Engineer: The target is a blue (type 1) copper domain-containing protein from Alphaproteobacteria, and the binder is a minibinder of 87 residues.
Target sequence: MTLNFTRRHTLMSAAAALLLLAGRADAHDMTAMQTAQAAAAPVVANAVKIDNFSFQPAAIVVKPGTTVTWTNADDIPHTVTEADRTFKSPPLDTDDKWSHTFTEPGEYHYFCSLHSKMVGTVIVKP
Starting binder sequence: MSEEEELREAKRALKNFTREQLYEFDRLQDRPSERAIEDIEDKIRRFKRYMERNFPNTSSTFKRQVDYTLSLMREDLDDFRRRLRRQ

Modelled complex:
């Protein structure tokens, strides 16, 4: 069994940092990116546009049970990959959509598998 | 080939290469190995030469987009290698 996807809520930092370090910035870089995302106020939304190597909005807030839809508007394929792999989209070509339903409260940090500096956050609050 | 056709074909080549590498990077994240890193680096080098040889008349803006896209991949591979060697 690979490192647990069931620890998606609060364990992003520990297990995700190890796996992300294999393909991502180290724990310090993850903290810096998370801090930058937190400085941009989260938006209540259930849709994220992928454009210009970014997730827009970069941070969203939803209630448990919300389905969030990503749409790739970029000319380059991207993925939506959660740091602990609790969710992972296939490659999304231009205009492709992908959806995921968030049932458990927590913070879900995700990135594009190919562009690890391309990051986003879904905050699930009751 | 017209400039418009050349750009369209060059964009298609970049898109196809990027899609291929998304699959390879996803596998690398699940099962990192030095060999897999080296294979992808070699593909990136060959793809850059392929683009230069086959699409020389594309705009400087598009050439920068290619370079940026490939540089992000190289940066991620360097991170992969550093972490693999520490373990």
Every structure and every binding outcome discussed here is computed by a structure prediction model; no assay has measured any of it.

Engineer: Trial 1 makes one substitution in the binder's first helix, glutamine 29 to arginine. What's the binding verdict?

Analyst: Favorable: predicted binding is stronger than the starting design's, so this becomes the incumbent. The model finds no dependable placement for the starting binder, so glutamine 29 has no contacts to compare. Arginine 29 lies against the target's Arg85, Phe111 and Ser113, and its side chain hydrogen-bonds to the backbone of Ser113. Its reach and hydrogen-bonding ability probably outweigh having a like charge, Arg85, close by.

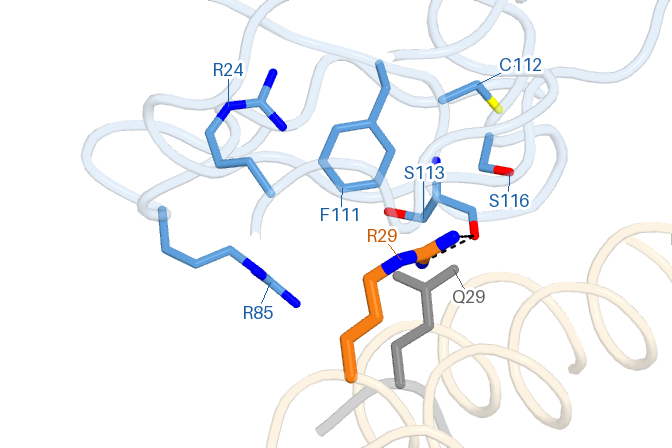
Glutamine 29 to arginine, with the old side chain in gray, the new one in orange and target residues including Arg85, Phe111 and Ser113 in blue. In every panel, a dashed line is a polar contact in that particular model; the description keeps to bonds found in a majority of the models.

Engineer: Trial 2 combines leucine 22 to methionine in helix 1 with tyrosine 68 to lysine and arginine 83 to methionine in helix 3. I'm tempted to drop this set from the panel. Would that mean missing a better binder?

Analyst: Yes, keep it; the model expects better binding, and the set is carried forward. Methionine 22 covers nearly the same target patch as leucine did: Pro77, His78, Thr79, Pro91 and Leu114, without Ser113. Lysine 68 stays against Phe53 and adds a hydrogen bond to Asn52. Methionine 83 makes only a marginal contact with Thr2, where arginine had no lasting one. The added polar bond may help, but the three changes can't be separated.

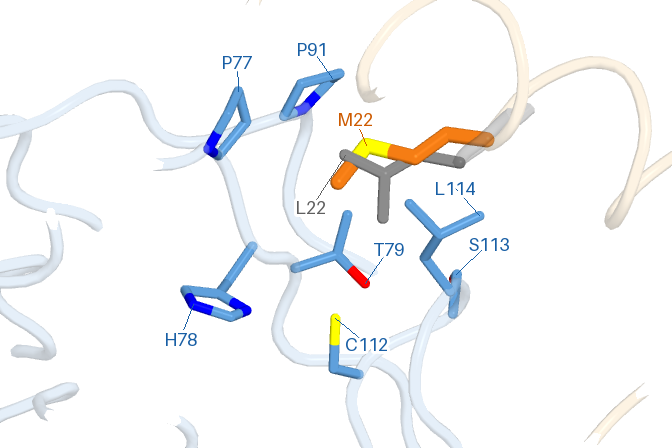
Leucine 22 to methionine, beside target residues including Pro77, His78, Thr79, Pro91 and Leu114.

Engineer: Trial 3 stays in helix 1, with lysine 11 to methionine and arginine 19 to valine. If both were made, would binding to the target suffer?

Analyst: No, predicted binding improves, and the pair joins the incumbent. Arginine 19 touched the target's Pro77 and Pro91 and formed a salt bridge with Asp93. Valine 19 keeps both prolines but gives up the salt bridge. Methionine 11 gains a faint contact with Asp75. The binder also shifts, bringing its glutamine 21 against Leu114. Valine's nonpolar side chain plausibly suits the prolines, though the contacts don't fully account for the gain.

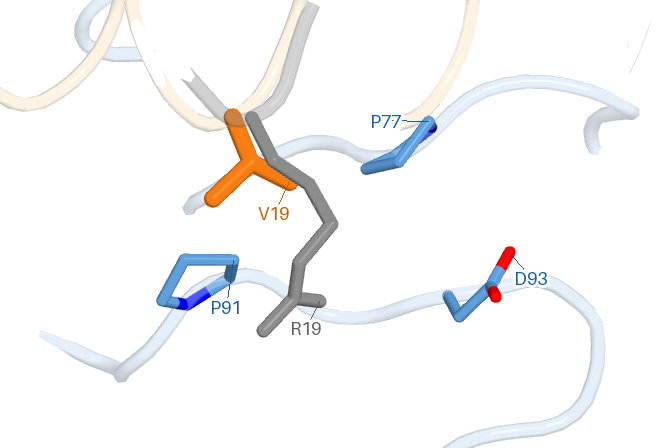
Arginine 19 to valine, near the target's Pro77, Pro91 and Asp93.

Engineer: Trial 4 returns arginine 29 to glutamine and changes leucine 72, in helix 3, to tryptophan. Could this pair cost the binder some of its grip on the target?

Analyst: Yes, the predicted grip loosens, so the incumbent stays. Arginine 29 had been packing on Phe111 and Ser113 and bonding to the Ser113 backbone; glutamine 29 instead hydrogen-bonds to Arg85. Tryptophan 72 keeps leucine's contacts with Phe53 and His115 and adds Lys117 and Met118. Meanwhile, the binder's aspartate 26 loses its hydrogen bond to Ser113. Losing the bonds at Ser113 may outweigh tryptophan's extra surface, but the pair can't assign blame.

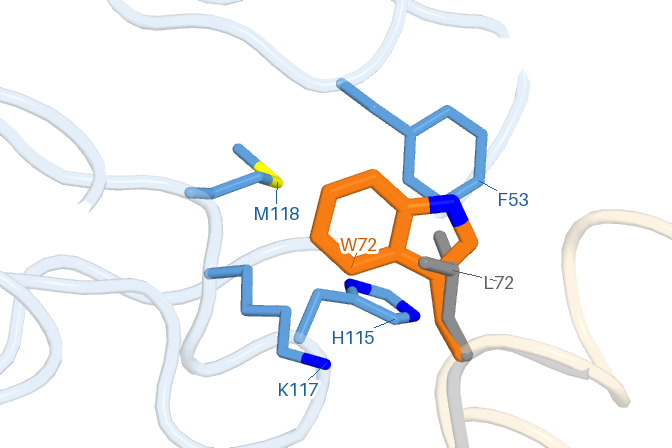
Leucine 72 to tryptophan, with the old binder laid onto the new pose, near the target's Phe53, His115, Lys117 and Met118.

Engineer: Trial 5 pairs two helix 1 substitutions, methionine 22 to glutamine and aspartate 26 to glutamate. What's the binding verdict?

Analyst: Unfavorable, and by a large margin: predicted binding is far weaker, and the incumbent stands. Methionine 22 had been covering Pro77, His78, Thr79, Pro91 and Leu114, while aspartate 26 paired with Lys88 and hydrogen-bonded to Ser113. With both changed, the model no longer settles on a placement, so there are no new contacts to read. Polar glutamine is probably a poor match for that largely nonpolar patch; glutamate keeps the charge but is longer, and its share is unknown.

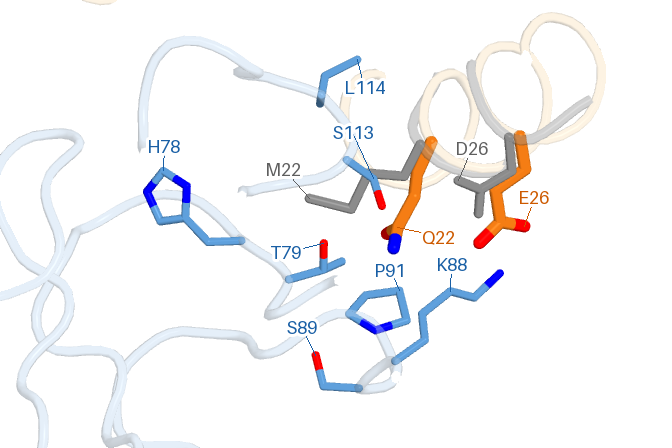
Methionine 22 to glutamine and aspartate 26 to glutamate, laid onto the earlier design's pose, near target residues including Pro91, Lys88 and Ser113.

Engineer: Trial 6 changes threonine 18 in helix 1 to isoleucine and glutamine 65 in helix 3 to leucine. I'm tempted to drop the pair. Would that mean missing a better binder?

Analyst: Yes, keep it; the model favors the pair, which becomes part of the incumbent. Threonine 18 touched Pro77 and Leu114, and isoleucine 18 adds Ile76. Glutamine 65 only grazed Asp75 and Ile76, whereas leucine 65 sits firmly against Phe53 and Ile76. Glutamine 21 loses its contact with Leu114. The likely reason is more nonpolar surface meeting nonpolar target residues, with the credit shared between the two.

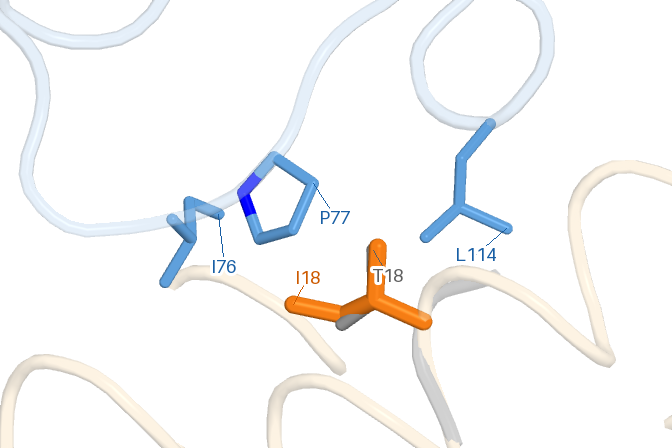
Threonine 18 to isoleucine, with the old binder laid onto the new pose, near the target's Ile76, Pro77 and Leu114.

Engineer: Trial 7 puts two aromatics into helix 1: valine 19 to tryptophan and aspartate 26 to tyrosine. If both were made, would binding suffer?

Analyst: Yes, predicted binding suffers badly, and the incumbent is unchanged. Valine 19 had rested on Pro77 and Pro91; aspartate 26 had held Lys88 by charge and Ser113 by a hydrogen bond. The model gives no reliable placement for the double variant. Tyrosine removes the negative charge facing Lys88, a probable contributor, but tryptophan's bulk may matter as well.

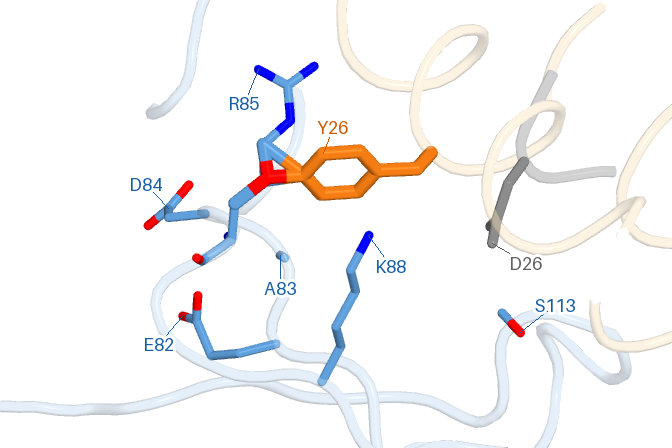
Aspartate 26 to tyrosine, near target residues including Arg85, Lys88 and Ser113.

Engineer: Trial 8 takes lysine 15 in helix 1 to asparagine, and in helix 3 threonine 69 to leucine and glutamate 75 to serine. Could this set cost the binder some of its grip?

Analyst: Yes, a great deal of it, by prediction; the incumbent stays. Lysine 15 had packed on Pro77 and formed a salt bridge with Asp93, and glutamate 75 had formed one with Lys117. Threonine 69 made only slight contact with Phe53, Ile76 and His115. No trustworthy pose remains afterwards. Removing two charged partners is the likeliest problem, though the set doesn't show which change matters most.

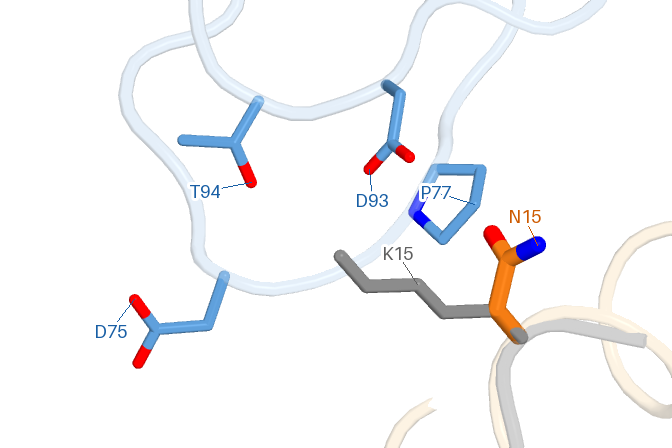
Lysine 15 to asparagine, laid onto the earlier design's pose, near the target's Asp75, Pro77, Asp93 and Thr94.

Engineer: Trial 9 places tryptophan at two helix 1 positions, replacing methionine 22 and aspartate 26. What's the binding verdict?

Analyst: Unfavorable: the model expects far weaker binding, and the incumbent holds. Methionine 22 had spanned Pro77, His78, Thr79, Pro91, Ser113 and Leu114, with aspartate 26 again engaging Lys88 and Ser113. The double variant has no dependable placement. Two bulky rings, one of them replacing a useful charge, may simply not fit here, but their effects are inseparable.

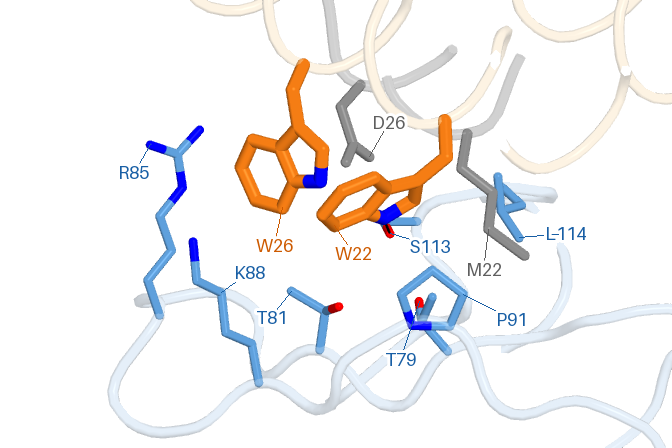
Methionine 22 and aspartate 26 both to tryptophan, near target residues including Pro91, Lys88, Ser113 and Leu114.

Engineer: Trial 10 is a single substitution in helix 1, phenylalanine 25 to leucine. I'm tempted to drop it. Would that mean missing a better binder?

Analyst: Yes, keep it; predicted binding improves, and it becomes the incumbent. Both side chains pack on the target's Leu114, so the direct contact is unchanged. The differences appear in helix 3: threonine 69 now reaches Leu114, the backbone of leucine 72 hydrogen-bonds to His115, and glutamate 75 hydrogen-bonds to His115. Leucine's smaller side chain may let that helix engage more closely.

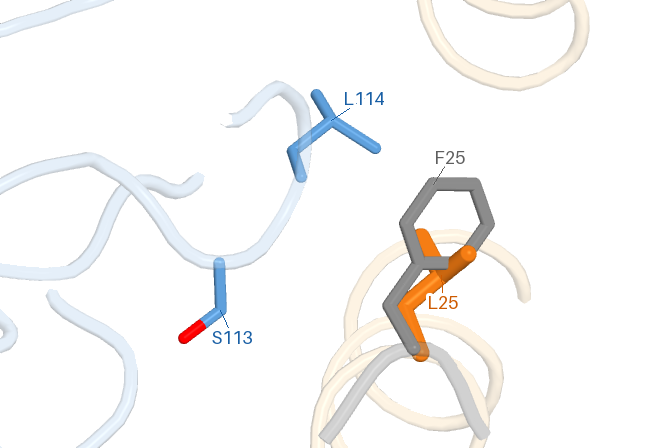
Phenylalanine 25 to leucine, near the target's Ser113 and Leu114.

Engineer: Trial 11 changes isoleucine 18 to leucine and aspartate 26 to arginine, both in helix 1. If these were made, would binding suffer?

Analyst: Yes, severely, according to the model, and the incumbent stays. Leucine 18 keeps Ile76 and Leu114 but loses Pro77. Arginine 26 lies against Lys88, placing like charges together where aspartate had formed a salt bridge, and the bond to Ser113 disappears. The binder shifts, and leucine 72's backbone bond to His115 is lost. The charge reversal is the most plausible cause, though leucine 18 came with it.

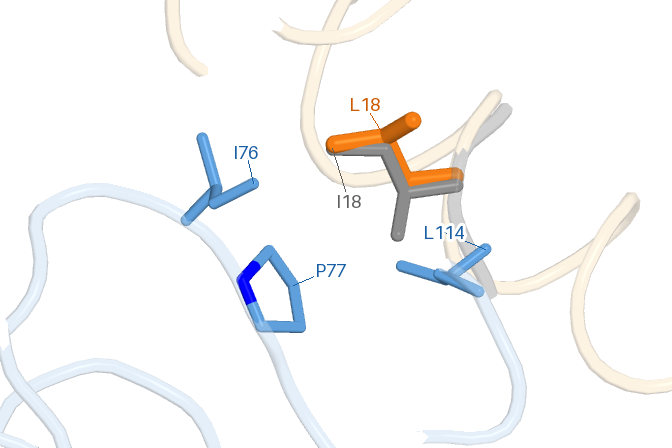
Isoleucine 18 to leucine, near the target's Ile76, Pro77 and Leu114.

Engineer: Trial 12 takes methionine 22 in helix 1 to tyrosine and methionine 73 in helix 3 to glutamine. Could the pair cost the binder some of its grip?

Analyst: Yes, the predicted grip loosens, and the incumbent remains. Tyrosine 22 keeps Thr79, Pro91 and Leu114 but loses Pro77, His78 and Ser113. Glutamine 73 only brushes Leu114 and His115, where methionine had packed on Leu114. As the pose shifts, valine 19 leaves both prolines and aspartate 26 loses Ser113. Less nonpolar contact probably explains part of this.

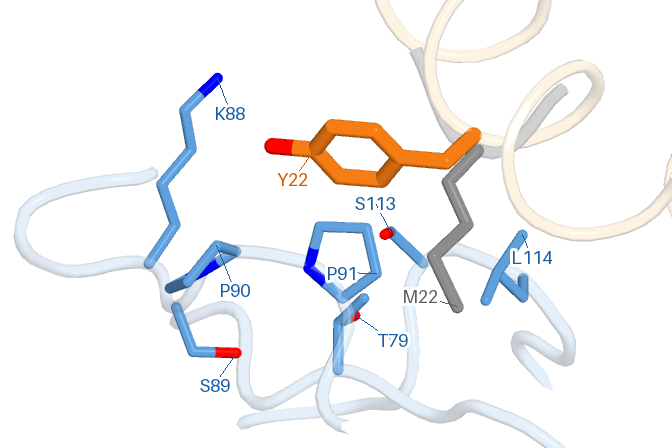
Methionine 22 to tyrosine, near target residues including Thr79, Pro91, Ser113 and Leu114.

Engineer: Trial 13 tests aspartate 26 to asparagine alone. What's the binding verdict?

Analyst: Unfavorable: predicted binding is weaker, and the incumbent stays. Asparagine 26 keeps the hydrogen bond to Ser113 but loses the salt bridge with Lys88. Because the side chains are similar in size, the result points to the negative charge itself as valuable.

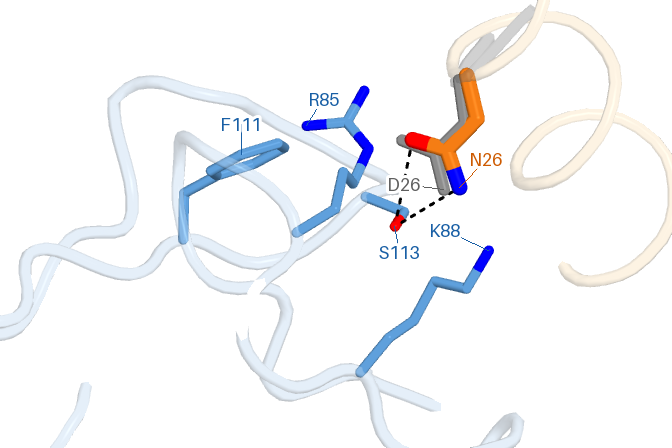
Aspartate 26 to asparagine, near the target's Arg85, Lys88, Phe111 and Ser113.

Engineer: Trial 14 changes lysine 15 to tyrosine and leucine 25 to threonine, both in helix 1. I'm tempted to drop the pair. Would that mean missing a better binder?

Analyst: No, drop it; predicted binding declines sharply, and the incumbent stands. The binder lands elsewhere on the target: tyrosine 15 packs on Ala15, Leu18 and Leu19, and threonine 25 on Leu3. Lysine 15's contacts with Pro77 and Asp93, and leucine 25's with Leu114, are gone. Losing lysine's charge may be part of the cause, but the two changes are confounded.

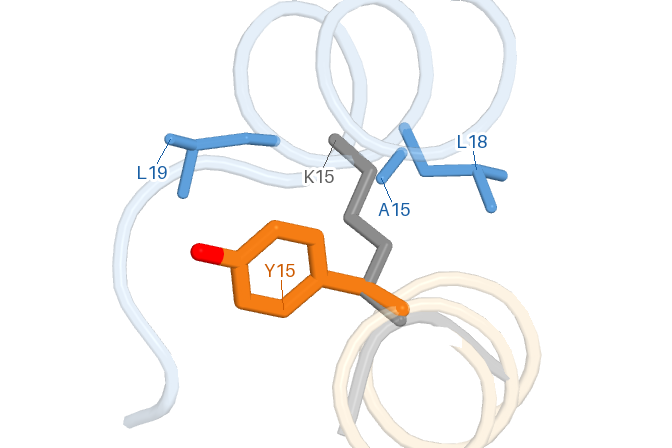
Lysine 15 to tyrosine, with the old binder laid onto the new pose, near the target's Ala15, Leu18 and Leu19.

Engineer: Trial 15 is leucine 72 to threonine, in helix 3. If it were made, would binding suffer?

Analyst: Yes, the model predicts weaker binding, and the incumbent is kept. Threonine 72 still touches Phe53 and His115, but the backbone bond to His115 is lost. Nearby, threonine 69 leaves Leu114, while glutamate 75 and aspartate 76 lose contacts with His115. A smaller, more polar side chain probably anchors this helix less well.

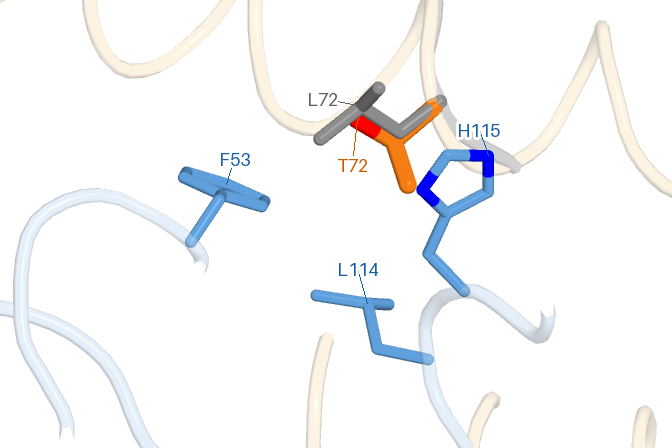
Leucine 72 to threonine, near the target's Phe53, Leu114 and His115.

Engineer: Trial 16 takes lysine 15 to glutamine, on its own. Could it cost the binder some of its grip?

Analyst: Yes, heavily, by prediction; the incumbent stays. Lysine 15 packs on Pro77 and Asp93 and forms a salt bridge with Asp93. Glutamine is polar but uncharged, so it can't replace that salt bridge, and the model no longer offers a reliable placement. Here the loss belongs to this position alone.

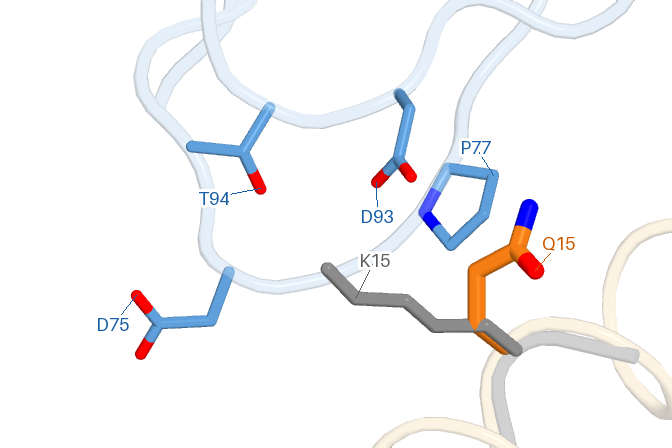
Lysine 15 to glutamine, laid onto the earlier design's pose, near the target's Asp75, Pro77, Asp93 and Thr94.

Engineer: Trial 17 pairs threonine 69 to valine with leucine 72 to alanine, both in helix 3. What's the binding verdict?

Analyst: Unfavorable: far weaker predicted binding, with the incumbent unchanged. Valine 69 makes no lasting contact, where threonine had met Leu114. Alanine 72 scarcely meets Leu11, having lost Phe53 and His115. The pose shifts, and leucine 65 also leaves Phe53. Alanine's small side chain probably offers too little surface, though valine 69 may contribute.

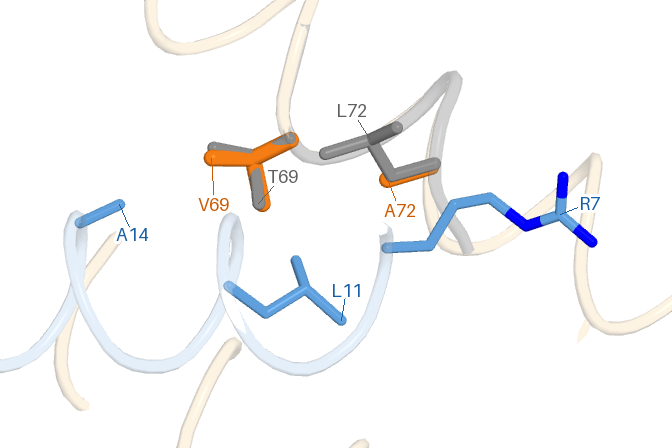
Threonine 69 to valine and leucine 72 to alanine, with the old binder laid onto the new pose, near the target's Arg7, Leu11 and Ala14.

Engineer: Trial 18 combines aspartate 26 to asparagine in helix 1 with threonine 69 to tyrosine and leucine 72 to methionine in helix 3. I'm tempted to drop the set. Would that mean missing a better binder?

Analyst: No, drop it; the model expects a steep decline, and the incumbent stays. Here the placement becomes unreliable, which asparagine 26 alone did not cause. The lost charge probably still hurts, but tyrosine 69, methionine 72 or the combination must add to the damage. The contacts don't say which.

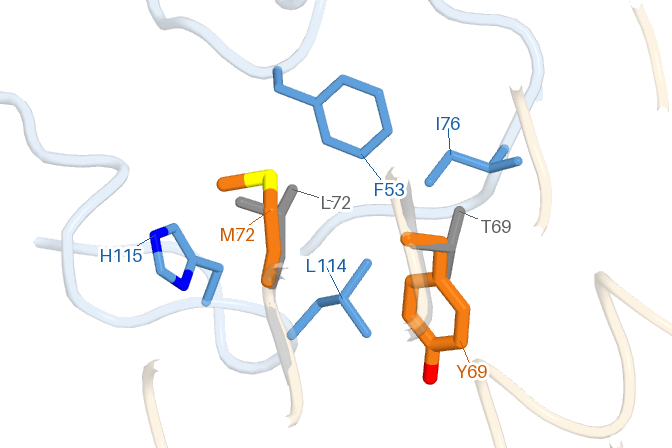
Threonine 69 to tyrosine and leucine 72 to methionine, laid onto the earlier design's pose, near the target's Phe53, Ile76, Leu114 and His115.

Engineer: Trial 19 makes three helix 3 substitutions: lysine 68 to isoleucine, leucine 72 to valine and methionine 73 to tryptophan. If all were made, would binding suffer?

Analyst: Yes, predicted binding suffers greatly, and the incumbent survives. Lysine 68 had packed on Phe53, leucine 72 on Phe53 and His115, and methionine 73 on Leu114. No dependable pose remains. Changing three neighboring contacts at once, including a bulky tryptophan, may disrupt the helix's fit, but no single culprit emerges.

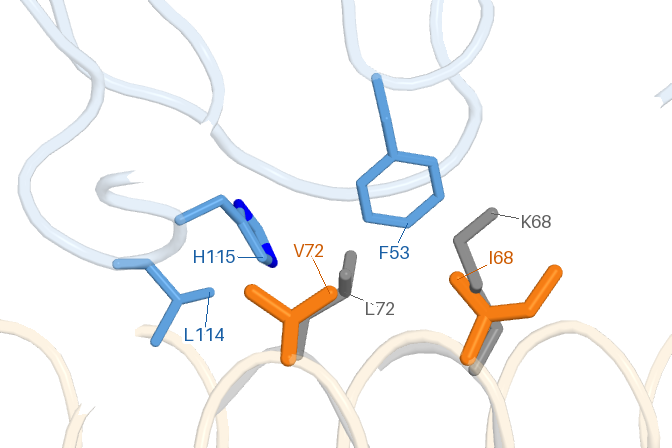
Lysine 68 to isoleucine and leucine 72 to valine, near the target's Phe53, Leu114 and His115.

Engineer: Which design is the overall best?

Analyst: The one from trial 10, which the model ranks far above the starting design.
Final binder sequence: MSEEEELREAMRALKNFIVEQMYELDRLRDRPSERAIEDIEDKIRRFKRYMERNFPNTSSTFKRLVDKTLSLMREDLDDFRRMLRRQ

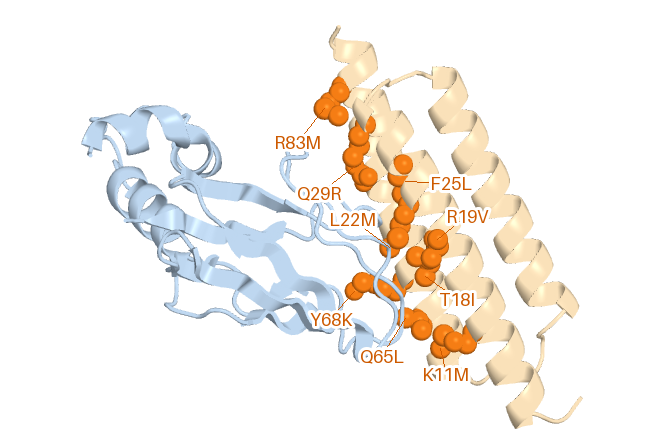
The whole final complex, with the target in pale blue, the binder in pale orange and the side chains that differ from the start as orange spheres.

Engineer: What does this target want from a binder?

Analyst: The predictions favor two helices gripping a nonpolar patch edged by charge. In helix 1, keep lysine at 15 for Asp93 and aspartate at 26 for Lys88; neutral replacements lose even when tested alone. Arginine at 29 suits Phe111 and Ser113, and leucine at 25 is preferred to phenylalanine. Compact or flexible nonpolar side chains at 18, 19 and 22 suit Ile76, the prolines and Leu114, though that evidence comes from combined substitutions.

In helix 3, leucine at 72 serves Phe53 and His115, and threonine there loses on its own. Leucine 65, lysine 68, threonine 69 and methionine 73 support the same surface, with less certainty about each one. Acidic residues at 30, 75, 76 and 79 meet Arg85, His115, Ser116 and Lys117, but were barely tested. The predictions advise against positive charge near Lys88 at position 26, and offer no support for large aromatics at 19, 22, 26, 69, 72 or 73, although each of those was tried only in combination.